# Side-chain changes in a minibinder against a C39 family peptidase

A surface made largely of polar loops poses a difficult chemical problem. Its charged and amide groups are well served by water, so a binder must replace the hydrogen bonds it displaces while finding the scattered nonpolar patches worth burying. The target here, a C39 family peptidase from Acidobacteriota (possibly one domain of the protein), presents such a site to a helical minibinder of 91 residues. All structures and outcomes described here are determined computationally, not measured by experiment.

Target sequence: MPITTIQNVPLLPQPTDGVCWMKSAQMVYQWSQTSGNKGMKDPMSDSGFKTRYENNGDWWAGHNGILARTFNMKTHSSLSMDYDSLNKFMTKHGPVWTGLKKNWGGHNHGHVVVICGVADTGVLIHDPEPMNKGTAMWLTWDQINKAIKGITDADFQFLTAV

Starting binder sequence: SKLKKYLKKKVPKTVKGMSKKDAKTFKKLLKDQVKIIKKYYKEDGSKESYSEYYKVRDKAKAEFKKMGPNGAKNKAAYGKVVMPINKIVSQ

The predicted pose of the binder on its target:
Amino acid sequence: MPITTIQNVPLLPQPTDGVCWMKSAQMVYQWSQTSGNKGMKDPMSDSGFKTRYENNGDWWAGHNGILARTFNMKTHSSLSMDYDSLNKFMTKHGPVWTGLKKNWGGHNHGHVVVICGVADTGVLIHDPEPMNKGTAMWLTWDQINKAIKGITDADFQFLTAV
Amino acid sequence: SKLKKYLKKKVPKTVKGMSKKDAKTFKKLLKDQVKIIKKYYKEDGSKESYSEYYKVRDKAKAEFKKMGPNGAKNKAAYGKVVMPINKIVSQ
């Protein structure tokens, strides 16, 4: 199966520990601006979320619908993590702001990354961690599925610009 | 140092409106946070330093929750103080 990566998704590191939700939204936003899609709003243009970002405020998984409405992002109630489903989904919707339980590399916490590629073995993510570095890495299907199942109280785990 | 100068200017202004108890807790939490940020960059983000970083962060969250009605305001003020520290230390 071919490797598919979405071009022009930046890797934007979080400057501190609480703001993965904003940096991941900014990655999707910047892609949308280079892809010619103008529907998504700049996440930093909302004064409330900008202030929360500047105060190192984290975000609660049960309220991702508020983020989506504020940033004019699309919400998705489910997304199967397999090659065919994800390849079709990302072809239609672009990179995916993804709420999950980060459980690799010694971590065990709620987190947000951007899924921006797919291969027969798994997914490419842009992760705003580590602080001031970020990481682009491939996760196996087992890793990404376990991480997604690790969040049980989200209203929406997957947000897209289109 | 840039960090010492930043904290000397920022911390007194930030805690001025807090109770003596809350200001003392705030300063202790911040001291621990600065220590782990320094360890994080000294160890180039090792798994151990990152794991300890999150333990320190979670302890701070719990302490602000214990402060009752002032906790949310004091937590926001803490986050504002912490926000630039990673960049200052990494230089």

In the starting model, binder helix 3 addresses the target's acidic residues: Y50 and Y54 hydrogen-bond to E129, Y53 and R57 engage D17, and K61 pairs with D58. Binder Y40 on helix 2 and N86 on helix 4 lie against target M131, while binder M83 rests among target P15, T16, Y53, E54 and N56. Each candidate is made from, and compared with, the current lead, initially this design.

## K61Y/N86D

The K61Y/N86D candidate is strongly disfavored by the calculation. It gives up the salt bridge to target D58 and puts a carboxylate where the binder meets nonpolar target M131. Either could be costly, but no reliable complex emerges to distinguish them.

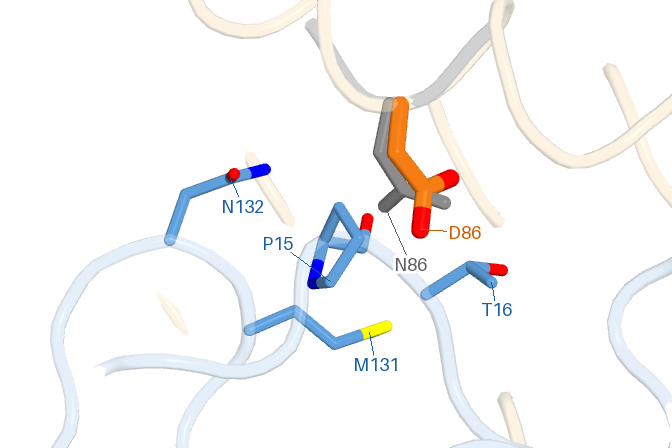
N86D laid onto the earlier design's pose near target T16 and M131, with the old side chain gray, the new one orange and target residues blue. Throughout, dashed lines are the polar contacts of just the one model drawn; the text counts only contacts that most of the models share.

## Y41M/N86Y

Combining Y41M with N86Y is expected to hurt badly, and the binder's placement becomes uncertain. Methionine lacks the hydroxyl of binder Y41, which hydrogen-bonds to target N132, and tyrosine at position 86 may crowd target M131.

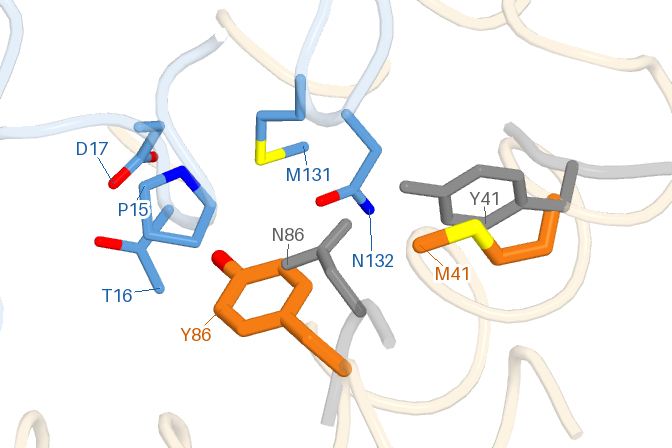
N86Y and Y41M with target P15, T16, M131 and N132.

## Y40L/M83Y

For Y40L/M83Y, the predicted effect is strongly negative. Leucine removes an aromatic face from target M131, while a rigid tyrosine may fit poorly where flexible M83 lies between target P15 and Y53. Without a dependable model, both explanations remain inferences.

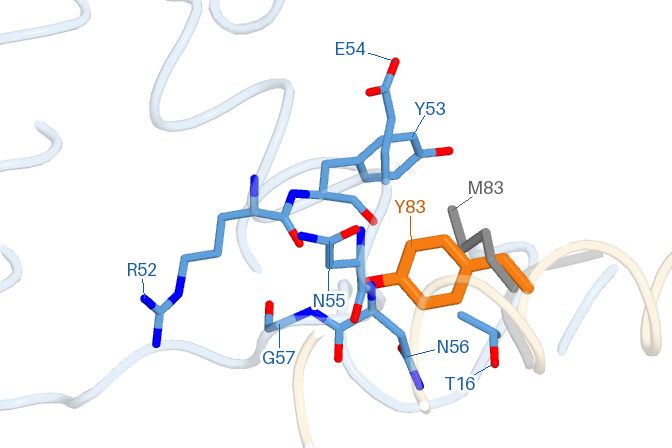
M83Y laid onto the earlier design's pose, beside target T16, Y53, E54 and N56.

## R57Y/N86H

The R57Y/N86H pair is predicted to be very harmful and yields no convincing complex. Neutral tyrosine cannot keep the salt bridge from binder R57 to target D17, a plausible cost, although the histidine introduced near target M131 is not assessed separately.

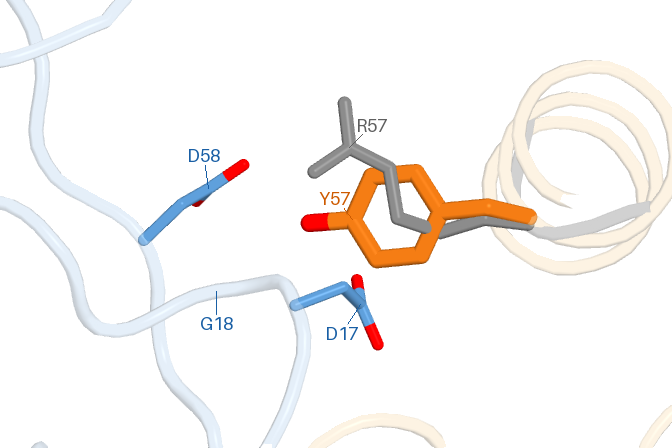
R57Y superposed on the earlier design's pose, with target D17, G18 and D58.

## K61R/A76I

With K61R/A76I, the binder is predicted to bind far more weakly. Arginine retains the charge that pairs with target D58, and binder A76 only grazes target N55, so the original contacts do not readily explain the result. Added bulk may matter, but the new geometry is unresolved.

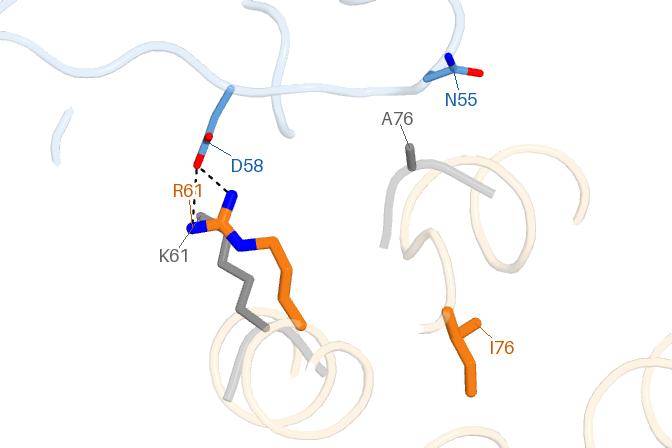
K61R and A76I with target N55 and D58.

## Y41D/Y50W

The calculation strongly disfavors Y41D/Y50W. Binder D41 loses the hydrogen bond to target N132, and W50 stays against target H107 but no longer engages E129. A new hydrogen bond from binder N86 to the backbone of target P15 apparently fails to compensate.

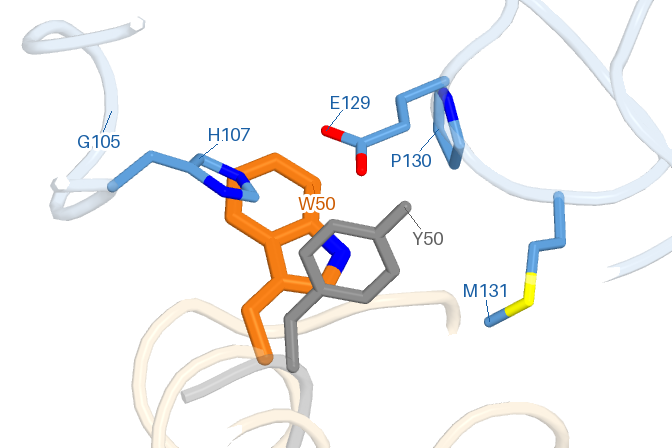
Y50W among target G105, H107, E129, P130 and M131.

## K27L/G45M

The K27L/G45M candidate is favored by the calculation and becomes the current lead. Position 27, on helix 2, has no steady target contact before or after, whereas M45 reaches from a binder loop to target P130. This nonpolar contact is a plausible source of the gain, though L27 could contribute by stabilizing its helix.

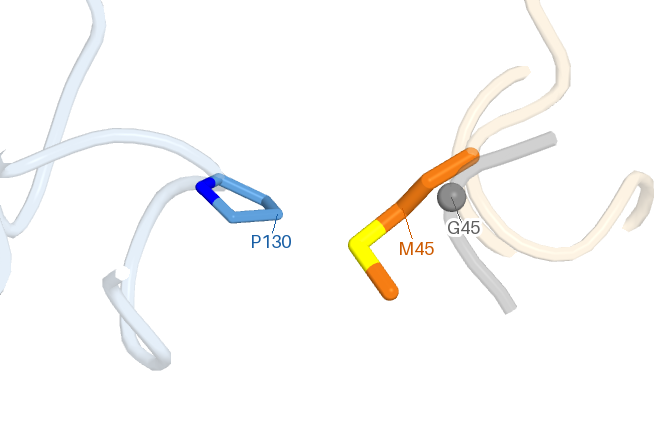
G45M beside target P130.

## R57Y/N86W

Introducing R57Y/N86W is expected to hurt greatly, leaving no trustworthy binding arrangement. In the current lead, binder R57 forms salt bridges with target D17 and D58, and binder N86 hydrogen-bonds to target T16. The aromatic replacements remove that charge and probably disturb the hydrogen bond.

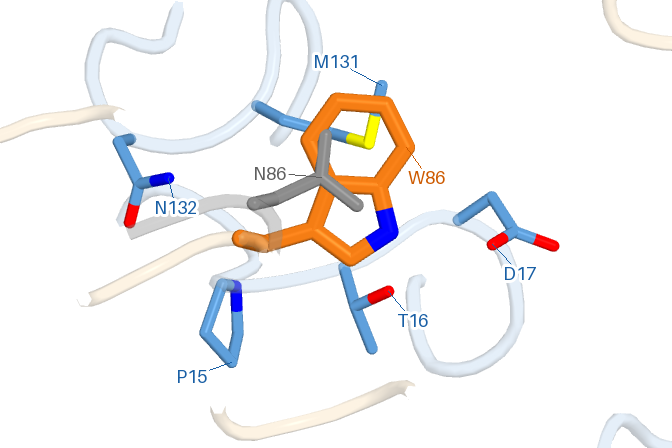
N86W laid onto the earlier design's pose, near target T16, D17 and M131.

## N86K/K87E

The predicted effect of N86K/K87E is sharply negative. Lysine brings a charge to the contact with target T16 and M131, while the neighboring change reverses a charge that only brushes target N132. Stripping water from the new lysine may be costly, but the binder cannot be placed reliably.

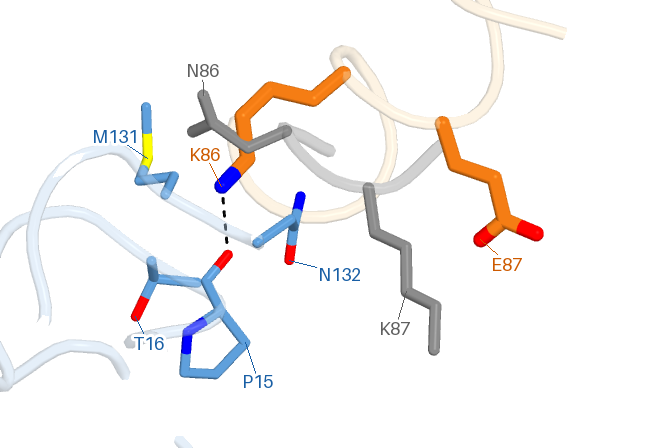
N86K and K87E with target P15, T16, M131 and N132.

## Y50E/M83N

The Y50E/M83N candidate is predicted to bind much more weakly, with no credible orientation. Binder E50 would face target E129 and likely repel it, and the short, polar N83 offers less surface to target P15 and Y53 than methionine does.

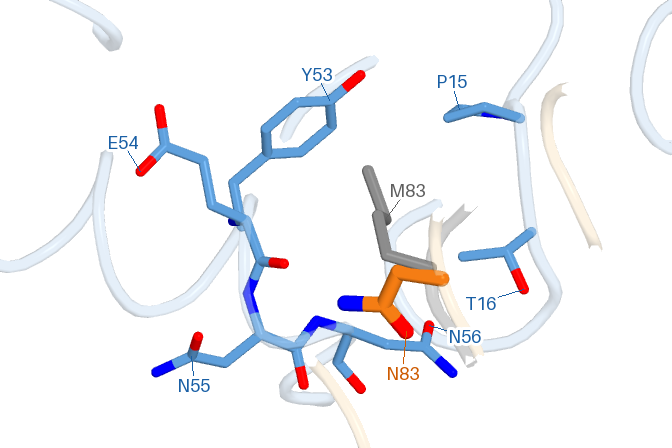
M83N superposed on the earlier design's pose, with target P15, T16, Y53 and N56.

## Y53H/K80L

Together, Y53H and K80L are predicted to be very harmful. Binder Y53 hydrogen-bonds to target D17 while touching target M131, a span that histidine may not cover. Leucine at position 80 offers no polar group to target N55. Where the new side chains would settle is uncertain.

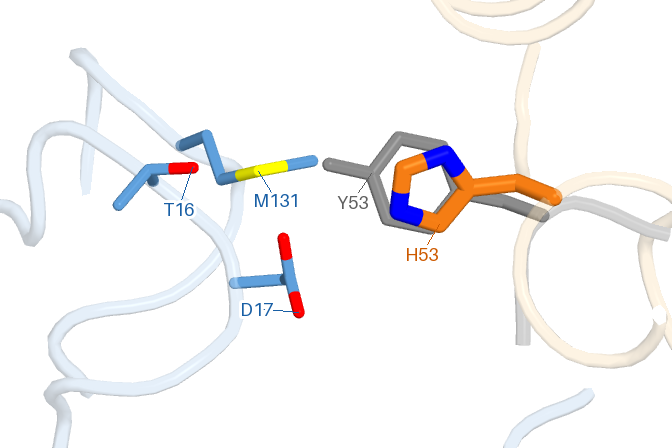
Binder Y53H laid onto the earlier design's pose, beside target T16, D17 and M131.

## Y50N/Y54K

The Y50N/Y54K pair is heavily disfavored by the calculation and gives no well-defined complex. It removes both tyrosines that hydrogen-bond to target E129 and cover target H107 and H109. Lysine could in principle pair with the glutamate, but that prospect seems insufficient to offset the losses.

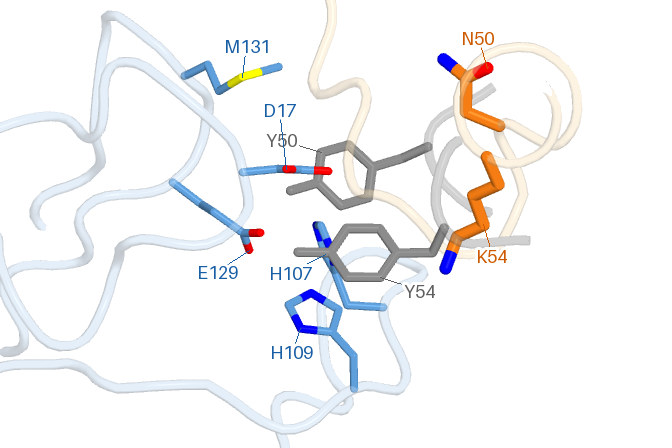
Y50N and Y54K with target D17, H107, H109 and E129.

## K80Y/N86W

Far weaker binding is predicted for K80Y/N86W. Binder helix 4 acquires large rings where it meets target N55, T16 and M131. Crowding is a reasonable guess, consistent with the earlier W86 candidate, although the model is too uncertain to show it.

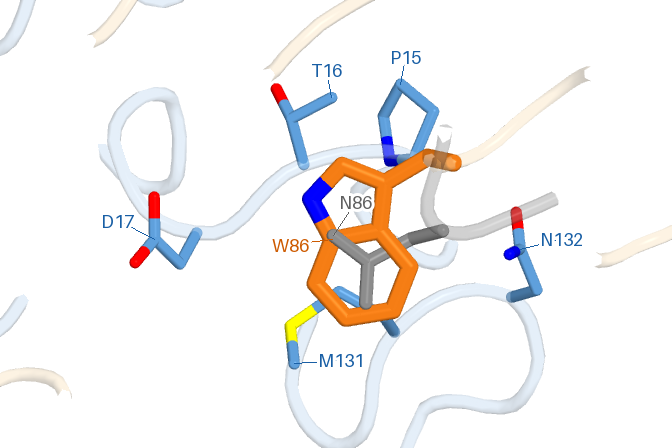
N86W with target P15, T16, D17, M131 and N132.

## K47D/K80R

The K47D/K80R changes are expected to help, and both join the current lead. Binder R80 keeps the contact with target N55 and adds a hydrogen bond, as suits a guanidinium facing an amide. Binder D47 lies against target G105 as lysine did. The added bond may explain the gain, but neither change is isolated.

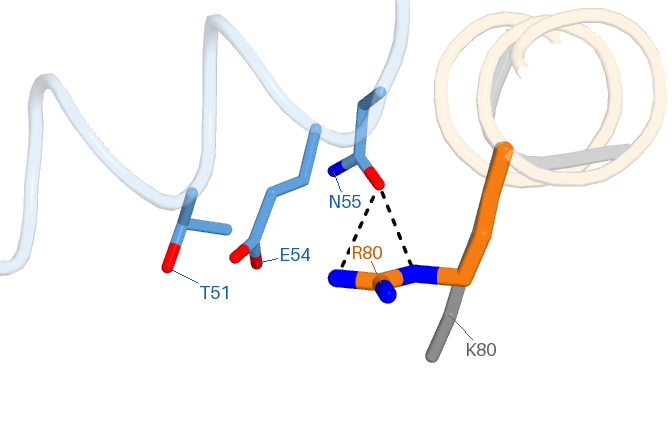
K80R beside target T51, E54 and N55.

## Q33R/M83L

For Q33R/M83L, the predicted effect is strongly negative, and no reliable complex is found. Binder Q33 has no persistent target contact, so suspicion falls on position 83. Branched leucine may not follow methionine's path along target P15, T16 and Y53, though an effect of R33 cannot be excluded.

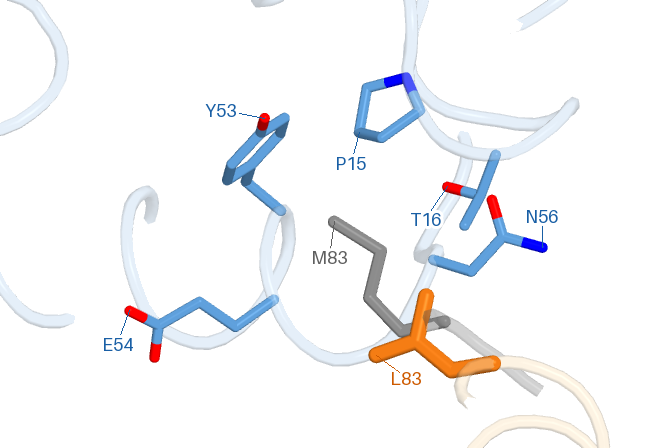
M83L among target P15, T16, Y53, E54 and N56.

## Y50L/N86H

The Y50L/N86H candidate is predicted to bind more tightly and becomes the current lead. Binder L50 gives up the hydrogen bond to target E129 but still touches E129 and H107, exchanging contact with target M131 for P130. Binder H86 lies against both T16 and M131 of the target.

Elsewhere, binder Y40 gains a hydrogen bond to the backbone of target M131, binder D47 gains one to target H107, and binder M45 meets target K133. Binder R57 loses its close packing with target D17 and its salt bridge to D58. The benefit may thus reflect a resettling of the interface. Because histidine is tolerated here, R57Y becomes the likelier liability in R57Y/N86H.

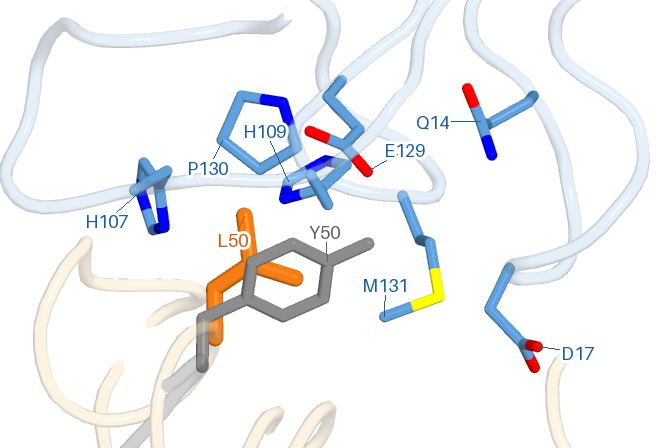
Y50L with target H107, E129, P130 and M131.

## M45A/D47P

The M45A/D47P pair is predicted to be very harmful, so the current lead stands. Binder A45 still reaches target K133 and also touches P130, but P47 loses contact with target G105 and H107. The hydrogen bonds to H107 from binder positions 47 and 51 both disappear, perhaps because proline lacks a polar side chain and constrains helix 3. A new salt bridge and backbone hydrogen bond between binder D44 and target K133 appear not to compensate.

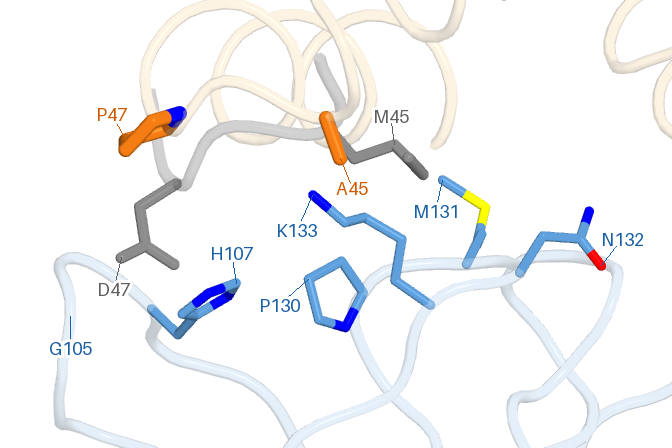
M45A and D47P with target G105, H107, P130 and K133.

## The design with K27L/G45M/K47D/Y50L/K80R/N86H

The best design overall carries these six changes and is predicted to bind far more tightly than the starting design, with a confidently modelled interface.

Final binder sequence: SKLKKYLKKKVPKTVKGMSKKDAKTFLKLLKDQVKIIKKYYKEDMSDESLSEYYKVRDKAKAEFKKMGPNGAKNKAAYGRVVMPIHKIVSQ

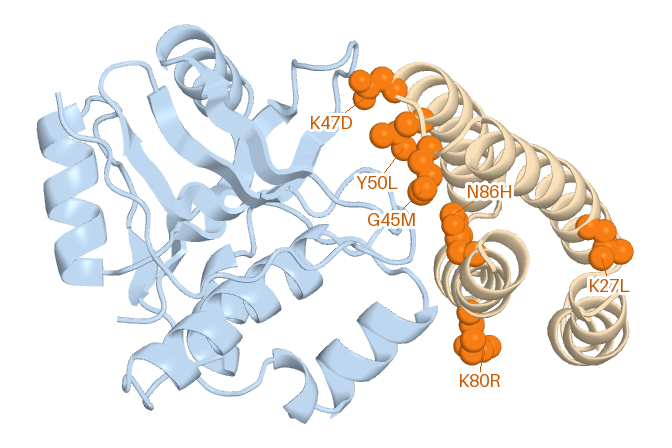
The whole final complex, with the target pale blue, the binder pale orange and side chains that differ from the start as orange spheres.

The predictions favor a binder that answers the target's acids with donors and positive charge. Binder Y53 and R57 engage target D17, binder Y54 links the D17 backbone to target E129, and binder K61 and K75 pair with target D58. Polar partners suit the surrounding positions: binder Y41 for target N132, D47 and S51 for target H107, and R80 for target N55.

For close packing, the calculations favor binder Y40, Y53 and H86 around target M131, leucine at position 50, and flexible methionines at 45 and 83. They argue against removing the charge at 57 or 61, replacing the interface tyrosines other than Y50, substituting M83, placing proline at 47, or putting large rings or charged side chains at 86. Since every candidate carries two changes, these preferences are inferred from pairs rather than established for single residues.